Scientist: The target is ferrous iron transport protein A from Eubacteriales: MELGLDAMAPGQRGRIATLVGSGPMARRLGDLGFVQGTGITCLYRSPAGDPTAYGIRGTVIALRKQDAARVRVRL

The starting nanobody, numbered sequentially along its chain, is: QVQLQESGGGLVQAGGSLRLSCAASGRTSGIVAMAWFRQTPGKEREFVAAIILSDDKTLYADSVKGRLTISRGNAKNTVSLQMNVLKPDDTAVYYCAALVLESGDIYAYWGQGTQVTVSS

The predicted pose of the binder on its target:
Amino acid sequence: MELGLDAMAPGQRGRIATLVGSGPMARRLGDLGFVQGTGITCLYRSPAGDPTAYGIRGTVIALRKQDAARVRVRL
Amino acid sequence: QVQLQESGGGLVQAGGSLRLSCAASGRTSGIVAMAWFRQTPGKEREFVAAIILSDDKTLYADSVKGRLTISRGNAKNTVSLQMNVLKPDDTAVYYCAALVLESGDIYAYWGQGTQVTVSS
């Protein structure tokens, strides 16, 4: 099952399928490890619905929905 | 603003058990989750387990399911990692992390780590 990272719920695990788009933000996400095959876990979503914390490459990265939506994950 | 102290590491034979503990101090009111990560020399740090403090929901890496259990400790802002049926592959430095929600953003704070060594 493939979905946008912004739709991943806390507790779900998956692997990055694709990073949508180009330019500076896409390059930054790639540098952080949002590249095909990287494992990712959704750890926590703020009660307000945004931001969400993810475990990736042994660290924790918080993203808002608009940035997370650039990333497709396969569960 | 949040300090984390791990304890309980040590040397244990394969098949044995250890219980790690992590205590948070400082500005702890915003902690929403606590987690364990581990790192083997020469490899990337990896996620092990997490607990959401509002409802005690737990999350585990596949490699540790059924053997490692995260839970709340007896003291406030303390979590434990019960480690059973330990394997040499579990040898690593175990780091505690706290996720803090403050002013609409999430920050991560990390402890110094505690060494776990599993001998065959």

Colleague: The structures and binding effects are all model predictions, so experiments might show something different.

Scientist: What does the first trial, Ile106Trp in the binder's CDR3, do?

Colleague: It is predicted to be strongly deleterious. Ile106 rests against the target's Tyr44, Pro51, Thr52 and Ala53, and with tryptophan the binder cannot be placed reliably. The double ring may be too big for this site.

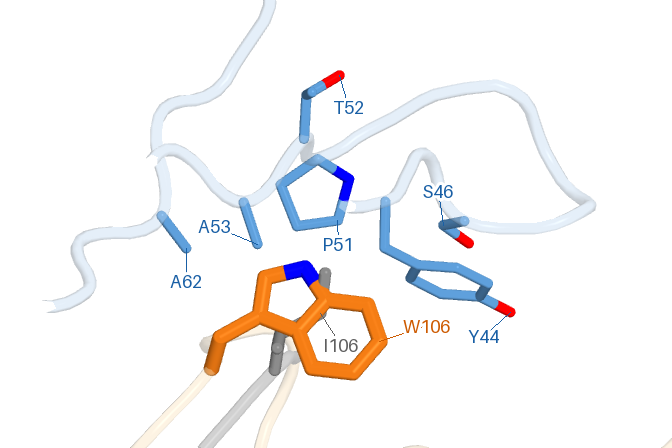
Ile106Trp, with the old side chain in gray, the new one in orange, and target residues including Tyr44, Pro51 and Ala53 in blue. In every panel, a dashed line is a polar contact in that particular model; the text goes by what most predictions agree on, which may be fewer bonds.

Scientist: How about Val32Ile in CDR1 with Leu101Ala in CDR3?

Colleague: That variant is expected to be a much weaker binder. Residue 32 still meets target Tyr44, but alanine gives up leucine's light contact with target Tyr44, Ser46 and Pro47. Binder Asp105 also loses its salt bridge to target Arg64. Either replacement could be responsible.

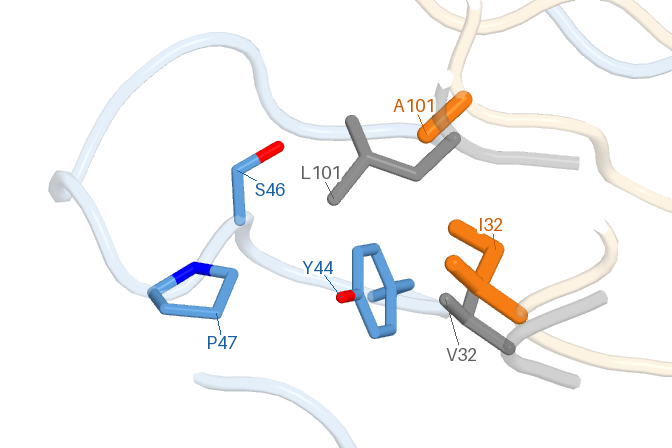
Val32Ile and Leu101Ala beside target Tyr44, Ser46 and Pro47.

Scientist: And Ile52Val in CDR2 together with Asp105Trp in CDR3?

Colleague: The pair is predicted to be beneficial, and this becomes the parent, the design that further replacements build on and are compared with. Valine keeps the contact with target Tyr44. Tryptophan trades the salt bridge for packing against target Pro51, Ala62, Leu63 and Arg64, while binder Gly104 loses its backbone hydrogen bond to that arginine. Burying a broad ring plausibly outweighs those polar bonds, though the valine may contribute too.

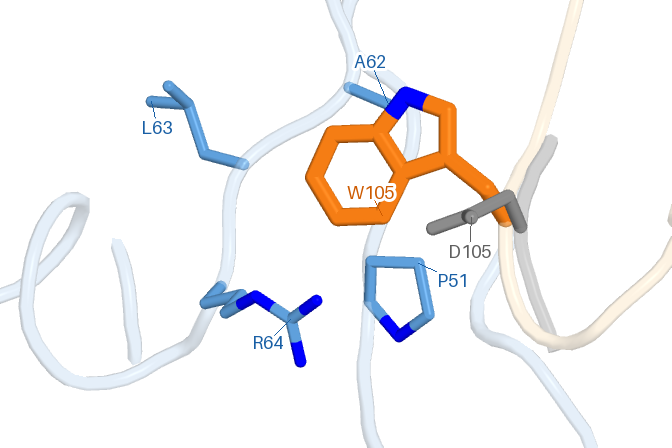
Asp105Trp with target Pro51, Ala62, Leu63 and Arg64.

Scientist: What happens with Leu59Ile in CDR2?

Colleague: The result is expected to be a stronger binder and is the new parent. Both side chains lie against target Gly11 and Leu43, and the binder's framework Phe37 gains contact with target Thr59. Isoleucine branches closer to the backbone and may fit these strand residues more snugly, but its unchanged partners leave the reason open.

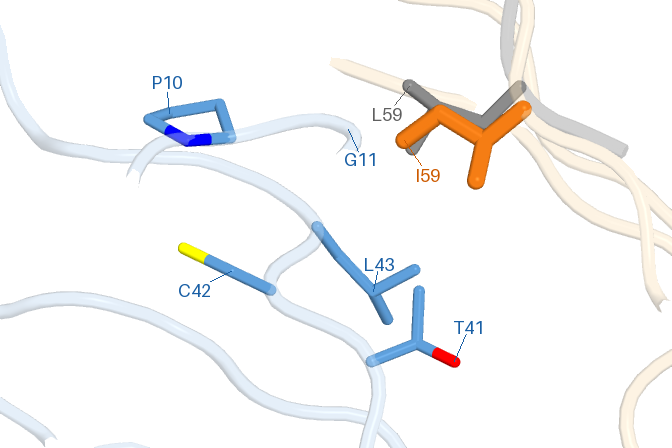
Leu59Ile near target Gly11, Cys42 and Leu43.

Scientist: Staying in CDR2, what about Val52Phe plus Ile59Asn?

Colleague: Together they are predicted to be highly deleterious. In the parent, Val52 touches target Tyr44 and Ile59 covers target Gly11 and Leu43, whereas the variant has no dependable bound arrangement. Phenylalanine could crowd the tyrosine, or polar asparagine could be a poor partner for the leucine.

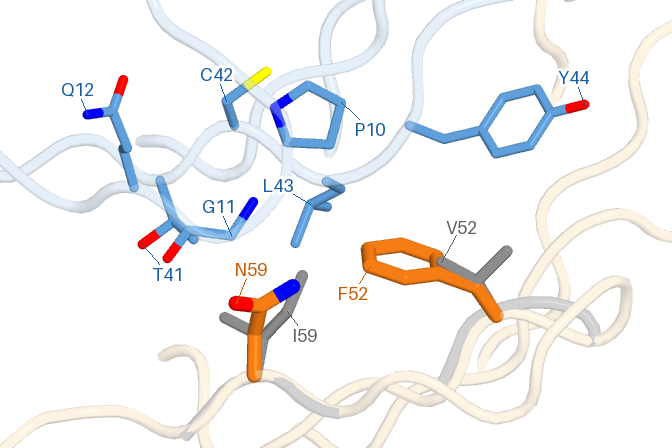
Val52Phe and Ile59Asn laid onto the parent's pose, near target Gly11, Leu43 and Tyr44.

Scientist: How does Leu99Ile in CDR3 fare?

Colleague: It is predicted to be neutral, so Leu99 stays. Leucine reaches target Leu43 and Val60, while isoleucine keeps only Leu43. Meanwhile, binder Trp110 picks up target Val60, and binder Ile106 exchanges target Tyr44 for Ala62. The hydrophobic packing seems to be redistributed without net gain.

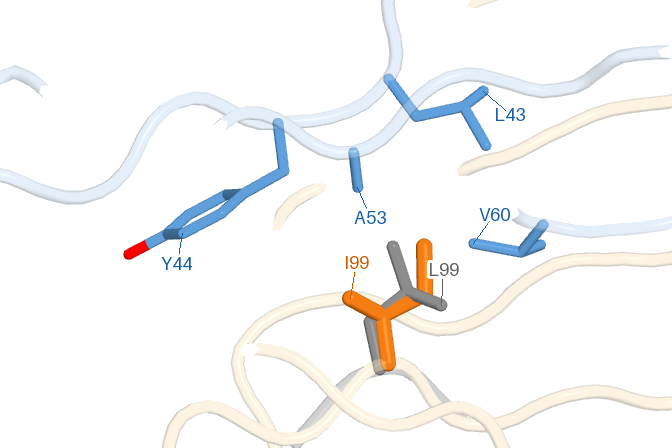
Leu99Ile among target Leu43, Tyr44, Ala53 and Val60.

Scientist: What does Ser54Arg in CDR2 do?

Colleague: This is also predicted to be neutral and is not kept. Neither serine nor arginine makes lasting contact with the target, so the added charge apparently has no partner. Binder Trp110 again gains target Val60, without evident benefit.

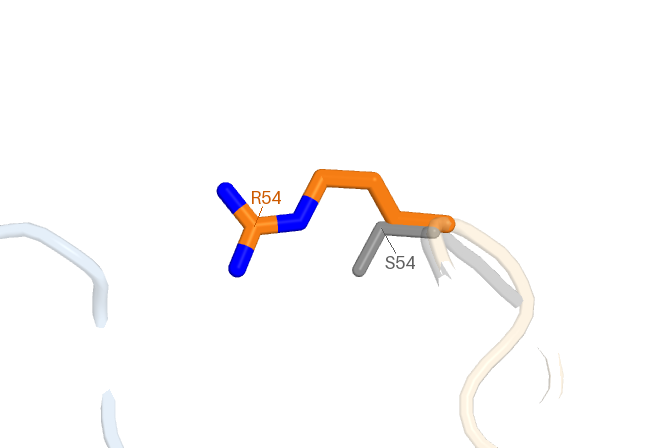
Ser54Arg, with no target residue near enough to be drawn.

Scientist: Suppose Val32Ile is combined with Val52Ile?

Colleague: That design is expected to be a weaker binder. Both positions still touch target Tyr44, but packing is lost between binder Glu44 and target Arg57, and between binder Ile106 and target Thr52. Extra methyl groups around the same tyrosine may nudge the binder out of position.

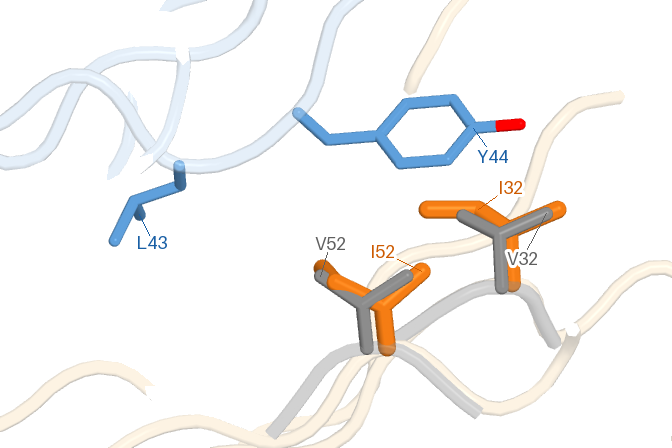
Val32Ile and Val52Ile next to target Leu43 and Tyr44.

Scientist: What comes of Ile59Thr with Ile106Leu?

Colleague: The combination is predicted to be deleterious. Threonine keeps target Gly11 but meets Arg13 in place of Leu43, giving up a hydrophobic partner. Leu106 has the same neighbours as isoleucine, yet binder Leu99 shifts from target Leu43 and Val60 to Tyr44 and Ala53. The cost could come from either position.

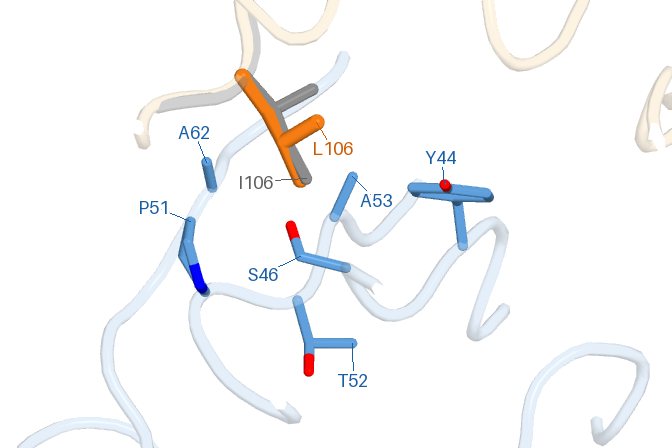
Ile106Leu with target Tyr44, Pro51, Thr52 and Ala53.

Scientist: And Leu101Tyr with Ile106Phe, both in CDR3?

Colleague: This one is expected to be a weaker binder than the parent. Tyr101 settles against target Ser46 and Pro47, which leucine only grazes, and Phe106 adds target Ser46 and Ala62 to isoleucine's contacts. However, binder Leu99 leaves target Leu43 and Val60, and binder Phe37 leaves target Thr59. The rings may win local contact at the expense of packing elsewhere.

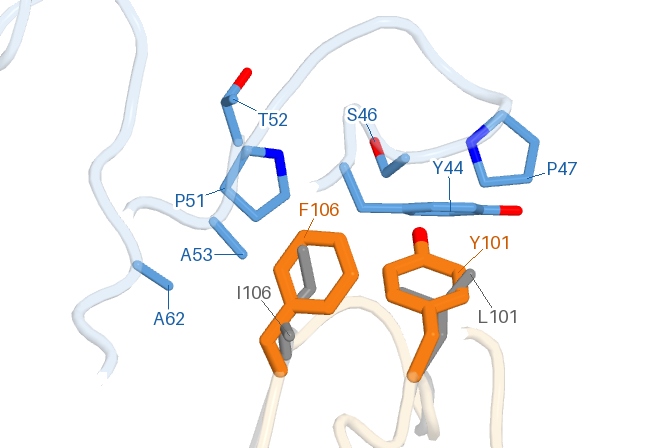
Leu101Tyr and Ile106Phe around target Tyr44, Ser46, Pro47, Pro51 and Ala62.

Scientist: What is the prediction for Val32Leu with Ile106Leu?

Colleague: They are predicted to be strongly deleterious. The parent's Val32 and Ile106 both lean on target Tyr44, and with two leucines no trustworthy complex emerges. Hydrophobic character is preserved, so size or branching is the likelier problem, though there are no new contacts to confirm it.

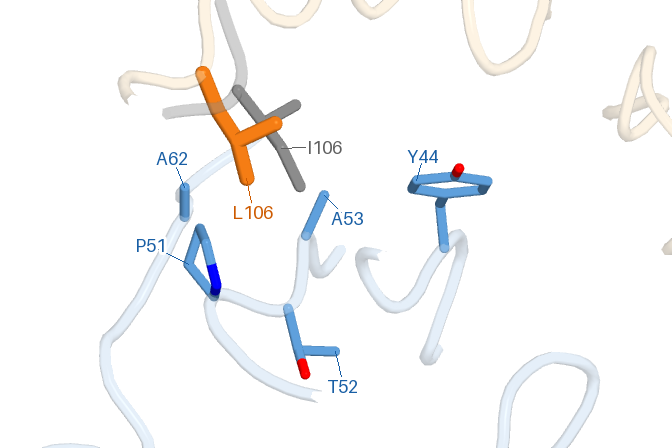
Ile106Leu superimposed on the parent's pose, by target Tyr44, Pro51, Thr52 and Ala53.

Scientist: How about Ala33Met in CDR1 and Glu102Arg in CDR3?

Colleague: This variant is expected to be a stronger binder, and both replacements pass into the parent. Alanine has no stable contact, whereas methionine reaches target Leu43 and Tyr44. Binder Leu99 and Ile106 release those two residues, respectively, and binder Trp110 gains target Val60. A flexible, nonpolar chain plausibly fills unused space here. Residue 102 has no persistent partner before or after, but its charge reversal could still matter.

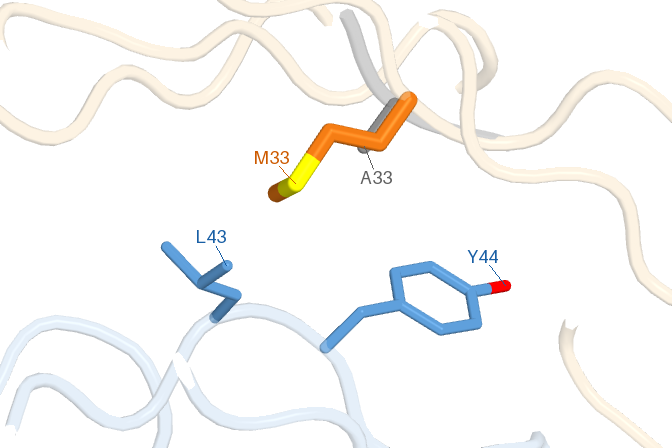
Ala33Met beside target Leu43 and Tyr44.

Scientist: On that parent, what do Val32Ile and Trp105Leu do?

Colleague: They are predicted to be highly deleterious. Residue 32 remains on target Tyr44, but Leu105 merely brushes target Arg64, where tryptophan spans Pro51, Ala62, Leu63 and Arg64. That suggests the patch needs a broad side chain, although Val32Ile also appears in earlier unfavorable pairs and may share the blame.

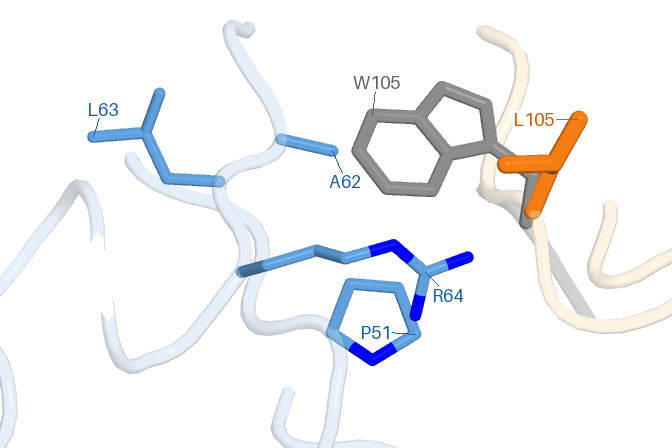
Trp105Leu near target Pro51, Ala62, Leu63 and Arg64.

Scientist: What about Ile59Gly together with Leu99Ala?

Colleague: The design is expected to be a far weaker binder. Position 59 lets go of target Gly11 and Leu43, and position 99 lets go of target Val60. Binder Ile106 regains target Tyr44, but shortening both side chains probably leaves gaps over the hydrophobic strands that this cannot offset.

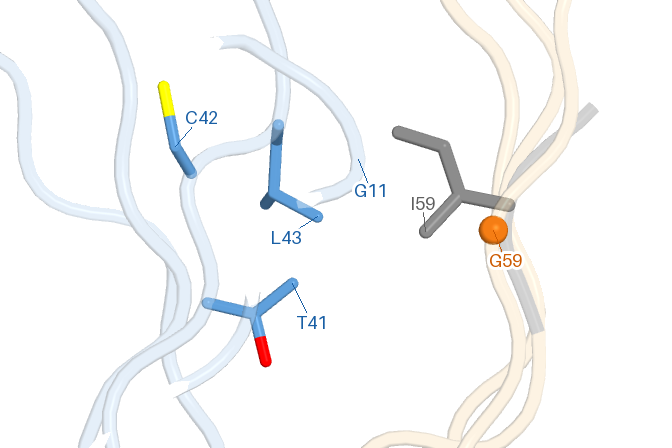
Ile59Gly with target Gly11, Thr41, Cys42 and Leu43.

Scientist: How does Gly104Phe in CDR3 turn out?

Colleague: It is predicted to be neutral, and the parent keeps glycine. Either residue only skims target Pro51 and Arg64. There seems to be room for a ring at this edge of the interface, but little for it to bury.

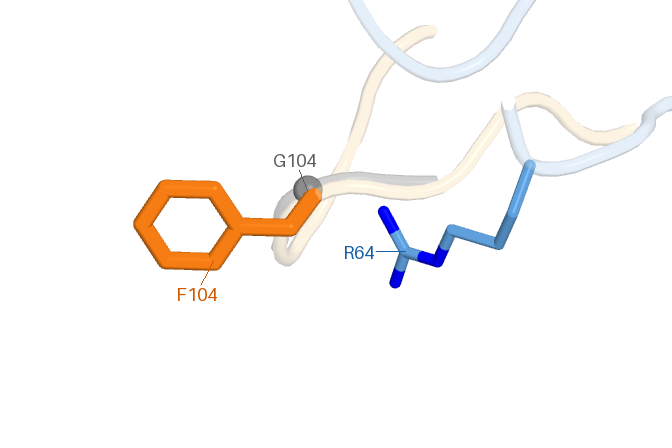
Gly104Phe near target Arg64.

Scientist: And Ile106Tyr on its own?

Colleague: That replacement is predicted to be deleterious. Tyrosine retains target Pro51, Thr52 and Ala53, adds Tyr44 and Ala62, and forms hydrogen bonds to the target backbone at Ser46 and Pro51. Yet binder Leu99, Ala108 and Trp110 all lose target Val60. The larger ring may lever neighbouring residues off that valine, costing more than the new bonds return.

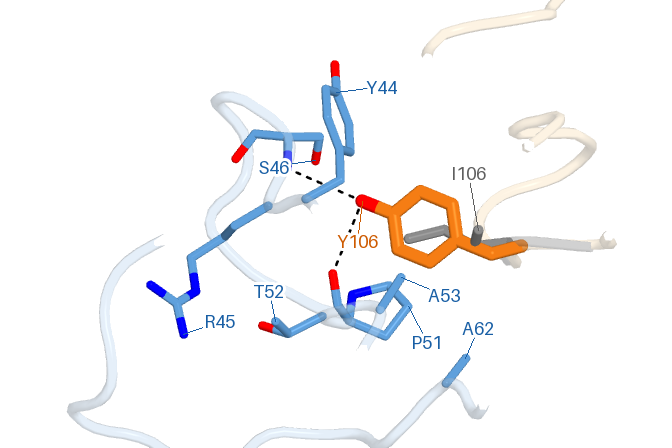
Ile106Tyr among target Tyr44, Ser46, Pro51, Thr52, Ala53 and Ala62.

Scientist: What happens when Val32Leu accompanies Leu99Ile?

Colleague: The result is expected to be a much weaker binder. Leu32 still meets target Tyr44, while residue 99 goes from packing against target Val60 to only glancing contact with Leu43, Ala53 and Val60. The earlier neutral prediction for Leu99Ile casts suspicion on Val32Leu, but that parent lacks Met33, so the comparison is imperfect.

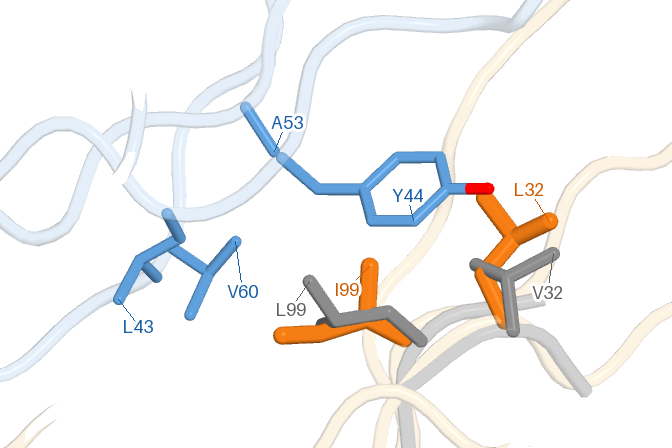
Val32Leu and Leu99Ile with target Leu43, Tyr44, Ala53 and Val60.

Scientist: What about Gly104Pro and Ile106Thr?

Colleague: This pair is predicted to be strongly deleterious. Threonine loses isoleucine's hold on target Pro51, Thr52 and Ala53 and only grazes Ala62, while proline has just a faint contact with target Arg64. Binder Trp105 also comes off target Pro51 and Arg64, and binder Met33 off target Tyr44. Proline may distort the loop, threonine may be too small and polar, or both.

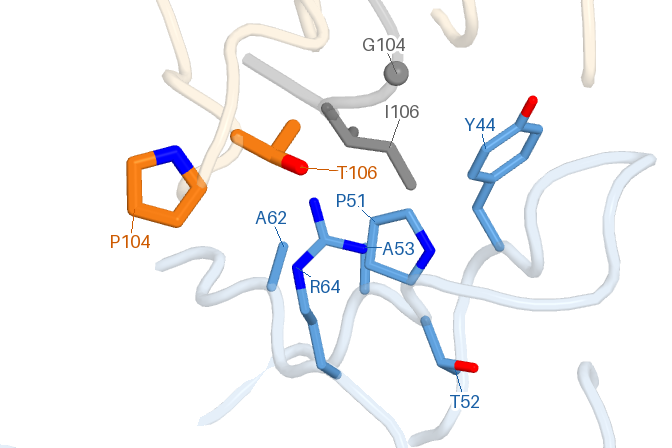
Gly104Pro and Ile106Thr near target Pro51, Thr52, Ala53, Ala62 and Arg64.

Scientist: And Met33Arg with Leu101Asn?

Colleague: That variant is expected to be a far weaker binder. In the parent, Met33 lies on target Leu43 and Tyr44, and Leu101 lightly touches target Ser46 and Pro47. With both replaced, the binder's placement is uncertain. Burying a charge against those first two residues would plausibly be costly, though the asparagine's effect cannot be separated.

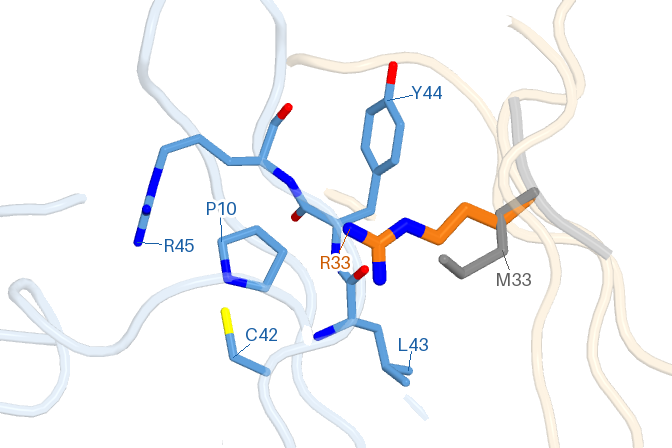
Met33Arg laid onto the parent's pose, near target Cys42, Leu43, Tyr44 and Arg45.

Scientist: Which design is the best overall?

Colleague: It is the one carrying Ala33Met, Ile52Val, Leu59Ile, Glu102Arg and Asp105Trp. It is expected to be a much stronger binder than the starting nanobody, and its interface is predicted with confidence. Its sequence is: QVQLQESGGGLVQAGGSLRLSCAASGRTSGIVMMAWFRQTPGKEREFVAAIVLSDDKTIYADSVKGRLTISRGNAKNTVSLQMNVLKPDDTAVYYCAALVLRSGWIYAYWGQGTQVTVSS

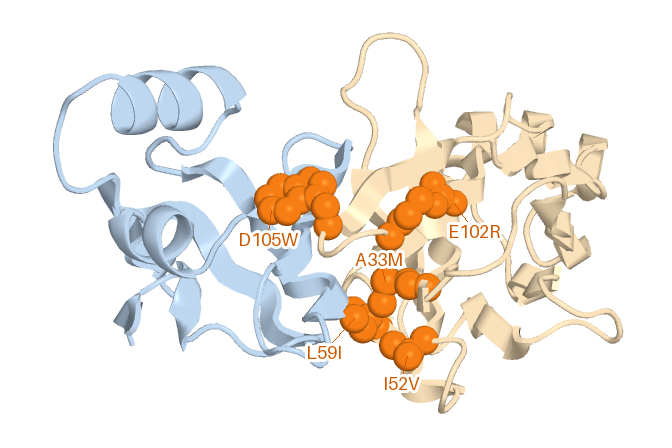
The final complex, with the target in pale blue, the binder in pale orange, and side chains that differ from the start as orange spheres.

Scientist: So what does this target want from a binder?

Colleague: The predictions favor closely fitted nonpolar side chains over its strands. Target Leu43 and Tyr44 are covered by the binder's Val32, Met33, Phe47, Val52 and Ile59, with compact valines at 32 and 52, a longer flexible chain at 33, and isoleucine preferred to leucine at 59. In CDR3, they favor a broad aromatic at 105 over target Pro51 and Ala62 through Arg64, and isoleucine at 106 against target Pro51, Thr52 and Ala53. The evidence at 32, 33, 52 and 105 comes only from paired replacements.

Binder Phe37, Leu99, Ala108 and Trp110 surround target Val60. The framework also supplies polar contacts that no trial replaces: salt bridges from binder Glu44 to target Arg57 and from binder Asp62 to target Arg13, and hydrogen bonds from binder Arg45 to the backbone of target Gly58.

Scientist: And what should a design avoid?

Colleague: The predictions argue most directly against aromatic rings at binder position 106, even when they add contacts. Paired trials also disfavor enlarging Val32, shrinking Leu99 or Trp105, and putting polar or charged residues at 33, 59 or 106. Extra bulk at 54 or 104 appears to offer nothing. The favored side chains fill available space while leaving the packing around target Leu43, Tyr44 and Val60 in place.